# Reading an antibody interface on a bacterial RNA-binding protein, one substitution at a time

## What is the target, and where does the antibody sit?

The target is an RNA-binding protein from Bacteroidota, and the sequence shown may be only one domain of it. The binder is an antibody Fv, with heavy chain HC and light chain LC. Structures and outcomes alike are computed, not measured, and real binding may differ.

Target sequence: MKSKIRKFEPQSVSKVLDEIIQSKALNNGITNARINELWFKLMGNNIFNYTEKISLKGKTLFVSLNNAALREELNYGKERIKKMINDQLGKETIGKVVLC

Starting design: VH: DVQLQESGPSLVKPSQTLSLTCSVTGDPDRILFWSWIRKFPGNRLEYMGFVTLSGRAYYNPSLKSRISITRDTSKNQYYLDLNSVTTEDTATYYCANWNLDYWGQGTLVTVSA VL: DIVLTQSPATLSVTPGNSVSLSCRASQSVSDYLHWYQQKSHESPRLLIKYASSLESGIPSRFSGSGSGTDFTLSINSVETEDFGMYFCQQSKSFPVTFGGGTKLEIK

A model of the two together, with the target as the first chain:
Amino acid sequence: MKSKIRKFEPQSVSKVLDEIIQSKALNNGITNARINELWFKLMGNNIFNYTEKISLKGKTLFVSLNNAALREELNYGKERIKKMINDQLGKETIGKVVLC
Amino acid sequence: DVQLQESGPSLVKPSQTLSLTCSVTGDPDRILFWSWIRKFPGNRLEYMGFVTLSGRAYYNPSLKSRISITRDTSKNQYYLDLNSVTTEDTATYYCANWNLDYWGQGTLVTVSA
Amino acid sequence: DIVLTQSPATLSVTPGNSVSLSCRASQSVSDYLHWYQQKSHESPRLLIKYASSLESGIPSRFSGSGSGTDFTLSINSVETEDFGMYFCQQSKSFPVTFGGGTKLEIK
């Protein structure tokens, strides 16, 4: 399943407000799609394919896993996960990783 | 930025234990799990198993109970022990990260009397 | 275990020509199929991950296609540094497995 990037649809409502909303939505959407792609590329499917959902809320990355043993194993490495993703993004986009 | 290097003996006698070390330098915090892979004469590659940061290991069933993979995170070193070797265990041994995109240089181990 | 069958075993090519290497899986691996190059006296080098995603730093003359059971690595306009072994690898099911390899050699 390939990720889908949300397209801009310009509106005629207040241009300043619309630009702020579109910038945040595009920025968040592109970042979420990229983080989801990076998660699967960096973590691979070599051990388990148990990732249910990935979302970025502010600077906190939430990763939902449907395997308790894998969640425990990855929790040992959550600072490394943060570093791996931020390095690929070129900035400190992620401040915290929560495995749930 | 991550470098992996295998080390250990190049010659092991049959029935002995093959013991190798993988040393990780550069940026070891970029790797979550460590794998061991071997390449037999004739270019057949076999994935042997991996160890996680917590120390839990997962093994290719083909190696049954002969294999042990362990780690020492304070030294950034990861270890392979393969018990009761035969000449059919002669191979080039590689350590690599989980995603197999960082590999060590490989070390040839010959099992011979 | 999932068996990966690569063909041909050896492929002789004149530099400048294009080639395609085949990898067939014994059961579906979806797009969890990866391609490696290994030159003499070197470790394997990842070229393509997830069937078609080019790894950073790999020349664009390399490309991958396929899904499920049939996969292809293509090299457009082979260069002299491309000669060596090529392996496919699946990550759908543990243990991960590799194909038997295709040797790309100068004609």

Numbering runs sequentially along each chain, so it does not follow the usual antibody schemes.

The starting site is mostly helical and mixed in character. Target Phe40, Met43, Ile47 and Ile81 offer nonpolar surface, Asn45 and Asn46 offer polar groups, and charge comes from Glu73, Arg80, Lys83 and Asp87. HC covers most of this. Its first loop lies along Arg80 and Lys83, its second meets Glu73 and Tyr76, and its third reaches Leu42 to Ile47. LC sits around Phe40 and Asn45. The starting design is the first template, and each step below is compared with the best design so far.

## Step 1: R30S in HC

What happens if Arg30, in the first HC loop, becomes serine? In the template this arginine forms a salt bridge with target Asp87 and lies against it.

Prediction: the variant ranks about the same, so the template stays as it is. Ser30 only grazes target Met84, and the bridge to Asp87 is gone. Elsewhere, HC Arg56 picks up a salt bridge with target Glu72, which may offset the loss.

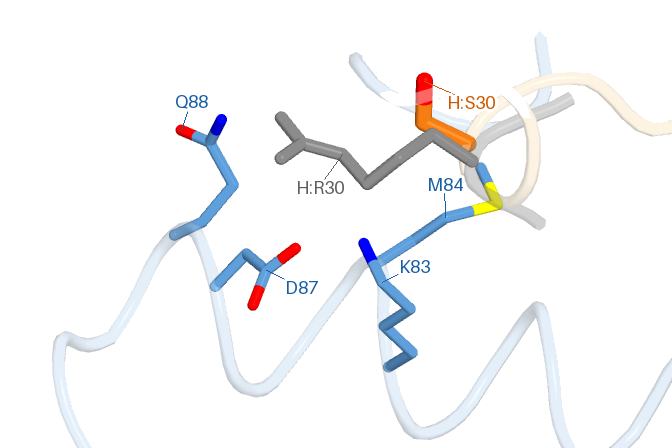
HC R30S near target Lys83, Met84, Asp87 and Gln88, with the old side chain gray, the new one orange and the target's residues blue. Dashes in these pictures mark polar contacts in a single prediction; the text follows the consensus of the predictions, so the two can differ.

## Step 2: N99L in HC

Does Asn99, in the third HC loop, do better as leucine? The asparagine side chain hydrogen-bonds to the backbone of target Leu42.

Prediction: the substitution is expected to enhance affinity, and N99L joins the template. The hydrogen bond disappears, and Leu99 makes only light contact with target Lys41, Leu42, Met43 and Gly44. A plausible reason is that a nonpolar side chain suits the surroundings of Leu42 and Met43 better than a polar one.

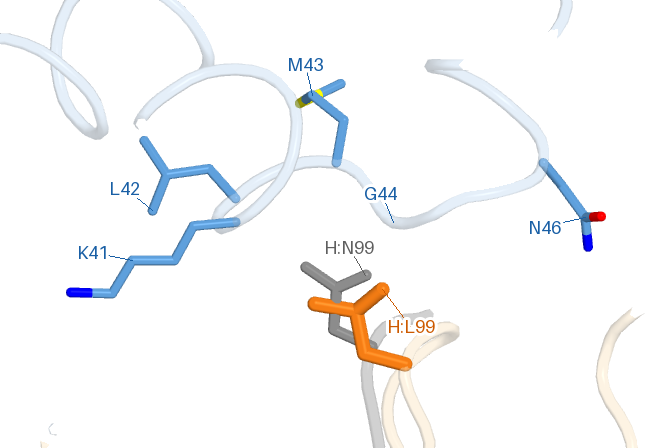
HC N99L near target Lys41, Leu42, Met43, Gly44 and Asn46.

## Step 3: L32S in HC with L54F and S56M in LC

Can Leu32 in the first HC loop become serine while Leu54 and Ser56 in the second LC loop become phenylalanine and methionine? Leu32 rests against target Met43, Arg80 and Ile81. The two LC residues have no lasting contact with the target.

Prediction: binding is far weaker, and the template is unchanged. The model no longer places the binder reliably, so there are no new contacts to interpret. Replacing a nonpolar side chain with a small polar one beside Met43 and Ile81 may contribute, but three substitutions arrive together and their shares cannot be separated here.

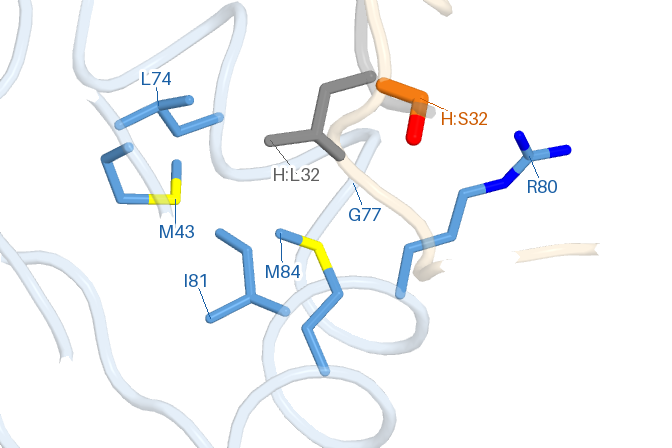
HC L32S laid onto the earlier design's pose, near target Met43, Leu74, Gly77, Arg80, Ile81 and Met84.

## Step 4: Y50H in LC

What if Tyr50, in the second LC loop, becomes histidine? The tyrosine lies against target Phe40 and Asn45, and its side chain hydrogen-bonds to the backbone of Asn45.

Prediction: the variant ranks worse, and Tyr50 stays. His50 still rests on Phe40 but loses both contacts with Asn45. LC Tyr32 gains contact with Phe40 while giving up a hydrogen bond to target Asn49. Histidine is smaller and more polar than tyrosine, which probably makes it a poorer partner for this mixed surface.

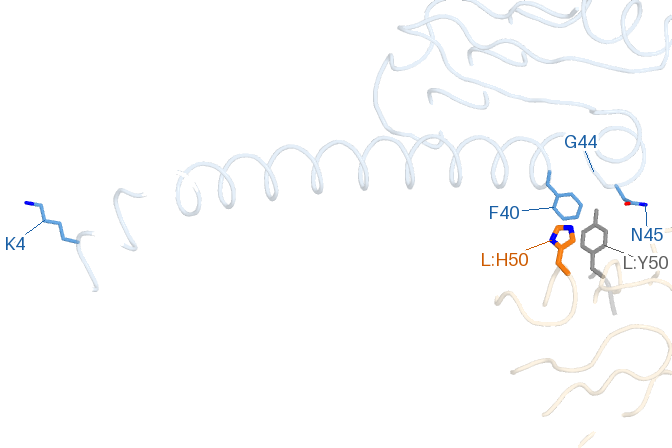
LC Y50H near target Lys4, Phe40, Gly44 and Asn45.

## Step 5: Y32K in LC

Would a lysine serve in place of Tyr32, in the first LC loop? The tyrosine lies against target Asn45 and hydrogen-bonds to Asn49.

Prediction: binding is weaker, and the template keeps Tyr32. Lys32 still lies against Asn45, but the bond to Asn49 is lost, as are the hydrogen bonds that LC Ser91 makes to Asn45. The likely cause is the exchange of an aromatic ring for a flexible, charged chain with no acidic partner among its modelled contacts.

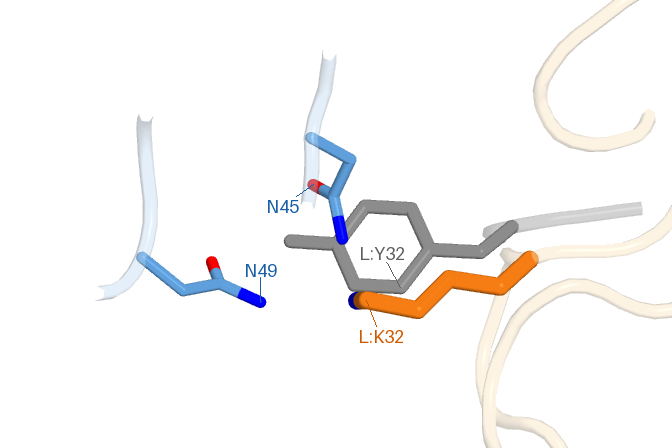
LC Y32K near target Asn45 and Asn49.

## Step 6: W98Y in HC

How does Trp98, in the third HC loop, compare with tyrosine? The tryptophan side chain hydrogen-bonds to the backbone of target Met43.

Prediction: the substitution is expected to reduce affinity, so tryptophan remains in the template. Tyr98 hydrogen-bonds to target Asn46 instead, while HC Leu32 gains contact with Met84 and HC Leu99 with Met43. These gains do not explain the lower rank; the smaller ring may simply fill the space less well in this template.

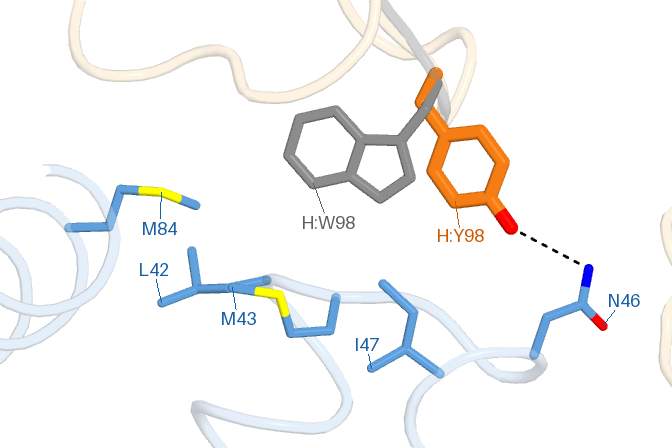
HC W98Y near target Leu42, Met43, Asn46, Ile47 and Met84.

## Step 7: L32N in HC

What does asparagine do at HC position 32, with nothing else altered? Leu32 again rests against target Met43, Arg80 and Ile81.

Prediction: the variant ranks far worse, and leucine stays. The binder's placement is again unreliable, so no contacts can be read. Because this substitution stands alone, the drop belongs to position 32. A polar amide is probably a poor match for the nonpolar side chains of Met43 and Ile81.

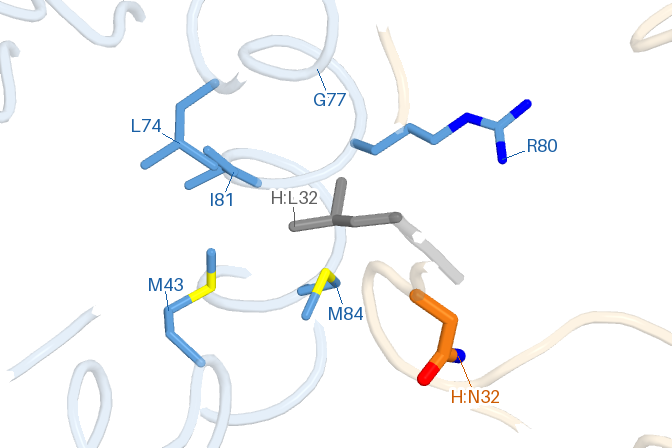
HC L32N laid onto the earlier design's pose, near target Met43, Leu74, Gly77, Arg80, Ile81 and Met84.

## Step 8: D29S in HC

Is the charge of Asp29, in the first HC loop, needed, or will serine do? The aspartate forms a salt bridge with target Arg80 and also lies against Lys83.

Prediction: the variant is predicted to bind worse, and the template keeps Asp29. Ser29 touches only Lys83, and LC Tyr50 loses its hydrogen bond to the backbone of Asn45. Losing a negative charge between two positive target residues is the likely reason.

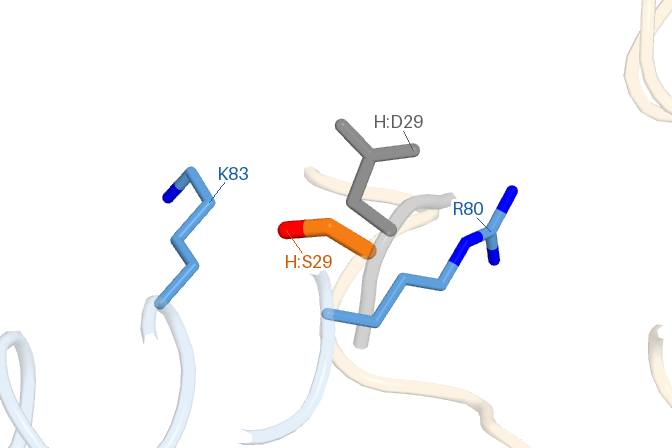
HC D29S near target Arg80 and Lys83.

## Step 9: L53F and S54N in HC with S91L in LC

Can two neighbors in the second HC loop and one residue in the third LC loop change together? Leu53 lies against target Tyr76 and Arg80. Ser54 hydrogen-bonds to Glu73 and touches Tyr76. LC Ser91 hydrogen-bonds to Asn45 through both its backbone and its side chain.

Prediction: affinity is expected to fall sharply, and none of the three is kept. With no dependable placement, the new contacts are unknown. The set disturbs both chains at once, so the loss cannot be assigned to any one substitution.

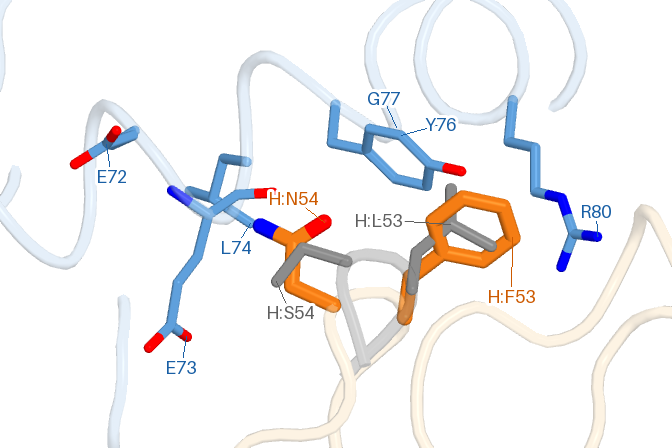
HC L53F and S54N near target Glu72, Glu73, Leu74, Tyr76, Gly77 and Arg80.

## Step 10: R30S, S54R and D101E in HC

What if R30S returns alongside S54R in the second loop and D101E in the third? Arg30 bridges to target Asp87, Ser54 hydrogen-bonds to Glu73 and touches Tyr76, and Asp101 has no lasting target contact.

Prediction: this trio ranks better, and all three substitutions enter the template. Arg54 forms a salt bridge with target Glu72 and lies against Glu72, Glu73 and Tyr76. Ser30 merely brushes Met84, and Glu101 stays clear of the target. HC Leu99 gains contact with Met43, and LC Ser91 a backbone hydrogen bond to Asn46. A positive charge beside two glutamates is a sensible explanation, but the trio is not tested apart.

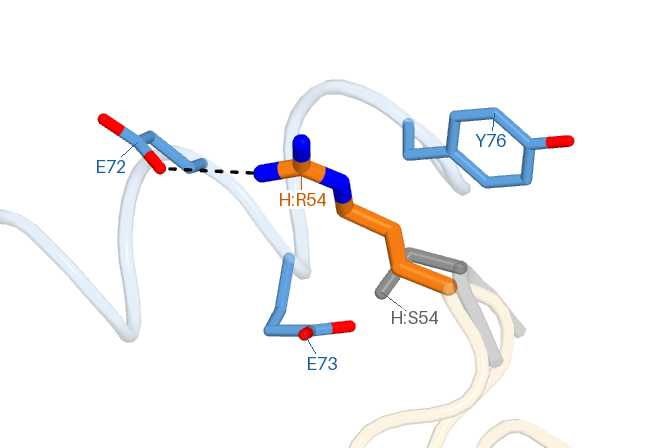
HC S54R near target Glu72, Glu73 and Tyr76.

## Step 11: W98Y in HC

Does the tyrosine tried in step 6 fare differently in the current template? Here Trp98 hydrogen-bonds to the backbone of target Met43 and lies against that residue.

Prediction: binding is stronger this time, and W98Y is carried forward. Yet Tyr98 makes only slight contact with Met43, Asn46 and Ile47. HC Leu32 gains contact with Gly77, while LC Tyr32 loses its hydrogen bond to Asn49. The contacts do not explain the gain; the reversal suggests that the value of this residue depends on its surroundings.

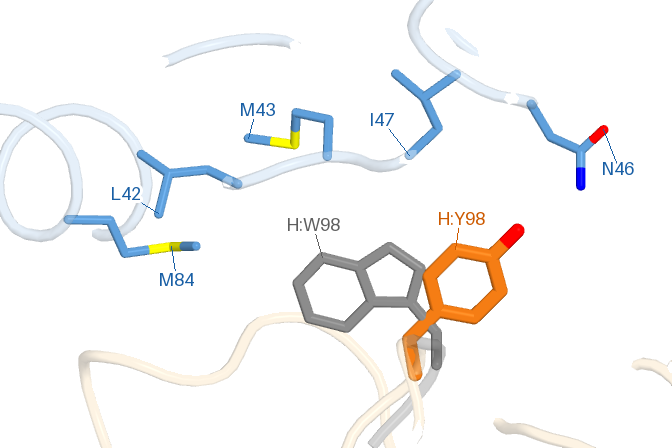
HC W98Y near target Leu42, Met43, Asn46, Ile47 and Met84.

## Step 12: F33W in HC with D31S and Y32F in LC

What follows when Phe33 in the first HC loop becomes tryptophan, while Asp31 and Tyr32 in the first LC loop become serine and phenylalanine? Phe33 lightly meets target Ile47 and Leu74, Asp31 has no lasting contact, and Tyr32 lies against Asn45.

Prediction: the combination is predicted to bind better, and all three substitutions join the template. Trp33 reaches Ile47, Leu70, Glu73 and Leu74, Ser31 hydrogen-bonds to Glu9, and Phe32 keeps its place against Asn45. The backbones of HC Leu53 and Arg54 now hydrogen-bond to Glu73, though Leu32 loses Gly77. The larger aromatic surface of tryptophan probably helps, but the credit remains shared.

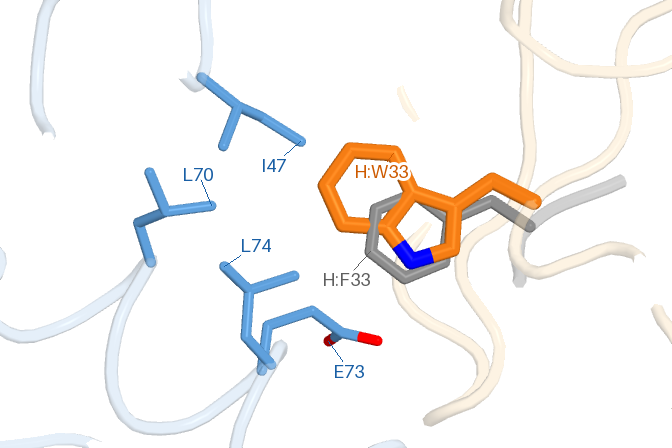
HC F33W near target Ile47, Leu70, Glu73 and Leu74.

## Step 13: V29I in LC

Does a slightly larger nonpolar residue at position 29, in the first LC loop, matter? Val29 has no lasting contact with the target.

Prediction: the two designs rank about equally, and valine stays. Ile29 does not reach the target either, which fits the flat result. A new hydrogen bond from HC Ser30 to target Lys83 brings no visible benefit.

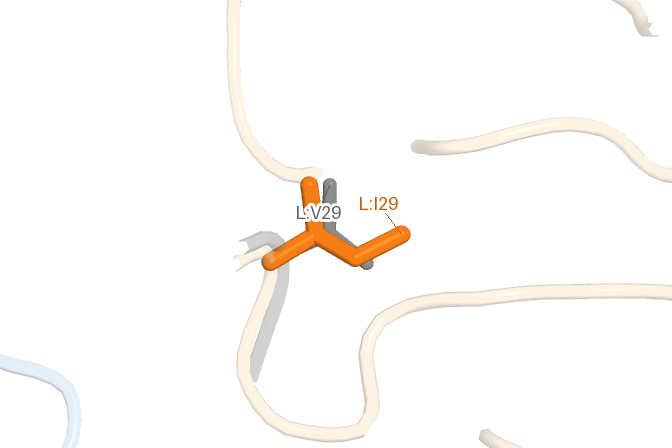
LC V29I, with the old binder laid onto the new pose and no target residue close enough to be drawn.

## Step 14: F94Q in LC

Can Phe94, in the third LC loop, become the polar glutamine? The phenylalanine has no lasting target contact.

Prediction: there is little to separate the variant from the template, which is retained. Gln94 also stays away from the target. HC Trp33 loses its contact with Leu74, without a clear cost in rank.

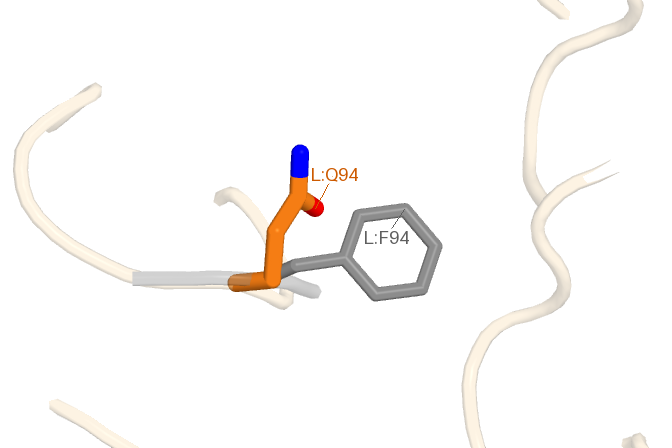
LC F94Q, with no target residue close enough to be drawn.

## Step 15: K92Q in LC

Does the positive charge of Lys92, in the third LC loop, count? The lysine only skims target Asn45 and Asn46.

Prediction: affinity is expected to be essentially unchanged, and the template keeps Lys92. Gln92 skims the same two residues. With no acidic partner among its contacts, the lysine's charge probably adds little.

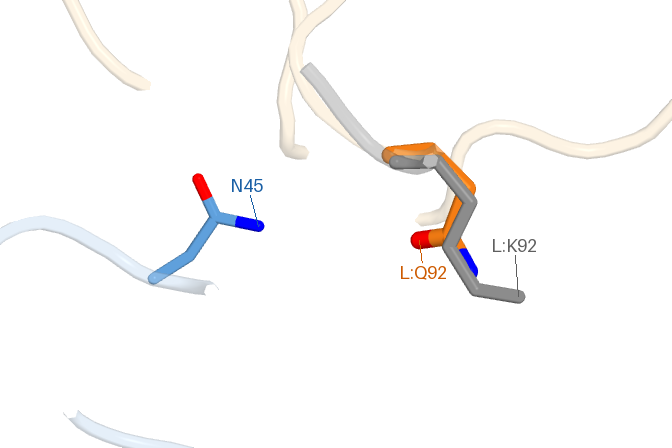
LC K92Q near target Asn45.

## Which design ranks best overall?

The template from step 12 remains the best, and it is predicted to bind far better than the starting design. It carries R30S, L32 unchanged, F33W, S54R, W98Y, N99L and D101E in HC, and D31S and Y32F in LC.

Final design: VH: DVQLQESGPSLVKPSQTLSLTCSVTGDPDSILWWSWIRKFPGNRLEYMGFVTLRGRAYYNPSLKSRISITRDTSKNQYYLDLNSVTTEDTATYYCANYLLEYWGQGTLVTVSA VL: DIVLTQSPATLSVTPGNSVSLSCRASQSVSSFLHWYQQKSHESPRLLIKYASSLESGIPSRFSGSGSGTDFTLSINSVETEDFGMYFCQQSKSFPVTFGGGTKLEIK

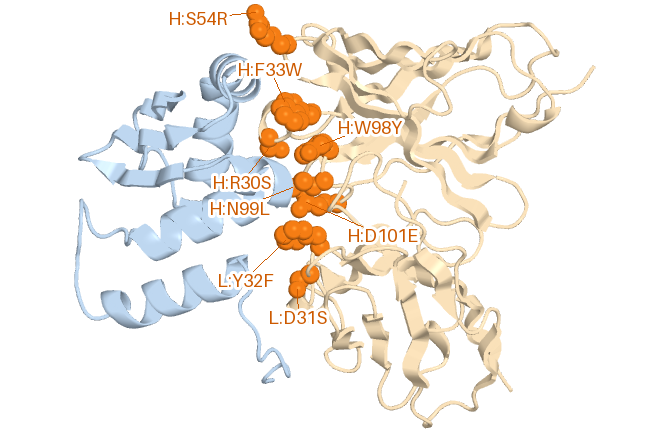
The whole final complex, with the target pale blue, the binder pale orange and the side chains that differ from the start shown as orange spheres.

## What does this target want from a binder?

The predictions favor a nonpolar core in HC. Leucine at 32 faces Met43 and Ile81, and asparagine there is costly on its own. Leucine at 99 ranks above asparagine, and tryptophan at 33 belongs to a favorable set. Position 98 accepts tryptophan or tyrosine depending on the template, so it is best retested as its neighbors change.

Around that core, they favor matched charge. Asp29 in HC suits Arg80 and Lys83, and serine there is weaker. Arginine at HC 54 suits Glu72, although its benefit is not isolated. Not every salt bridge pays: the one from Arg30 to Asp87 can go with little change.

In LC, they favor tyrosine over histidine at 50 and an aromatic ring over lysine at 32, where phenylalanine appears in a favorable set. Ser91 hydrogen-bonds to Asn45 and Asn46, and is best changed alone, since its only trial is a combined one that fails badly. LC positions 29, 92 and 94 have little effect in the changes tried. The main things to avoid are polar replacements at HC 32, loss of the negative charge at HC 29, and bundled changes across contact residues that leave the cause of a loss hidden.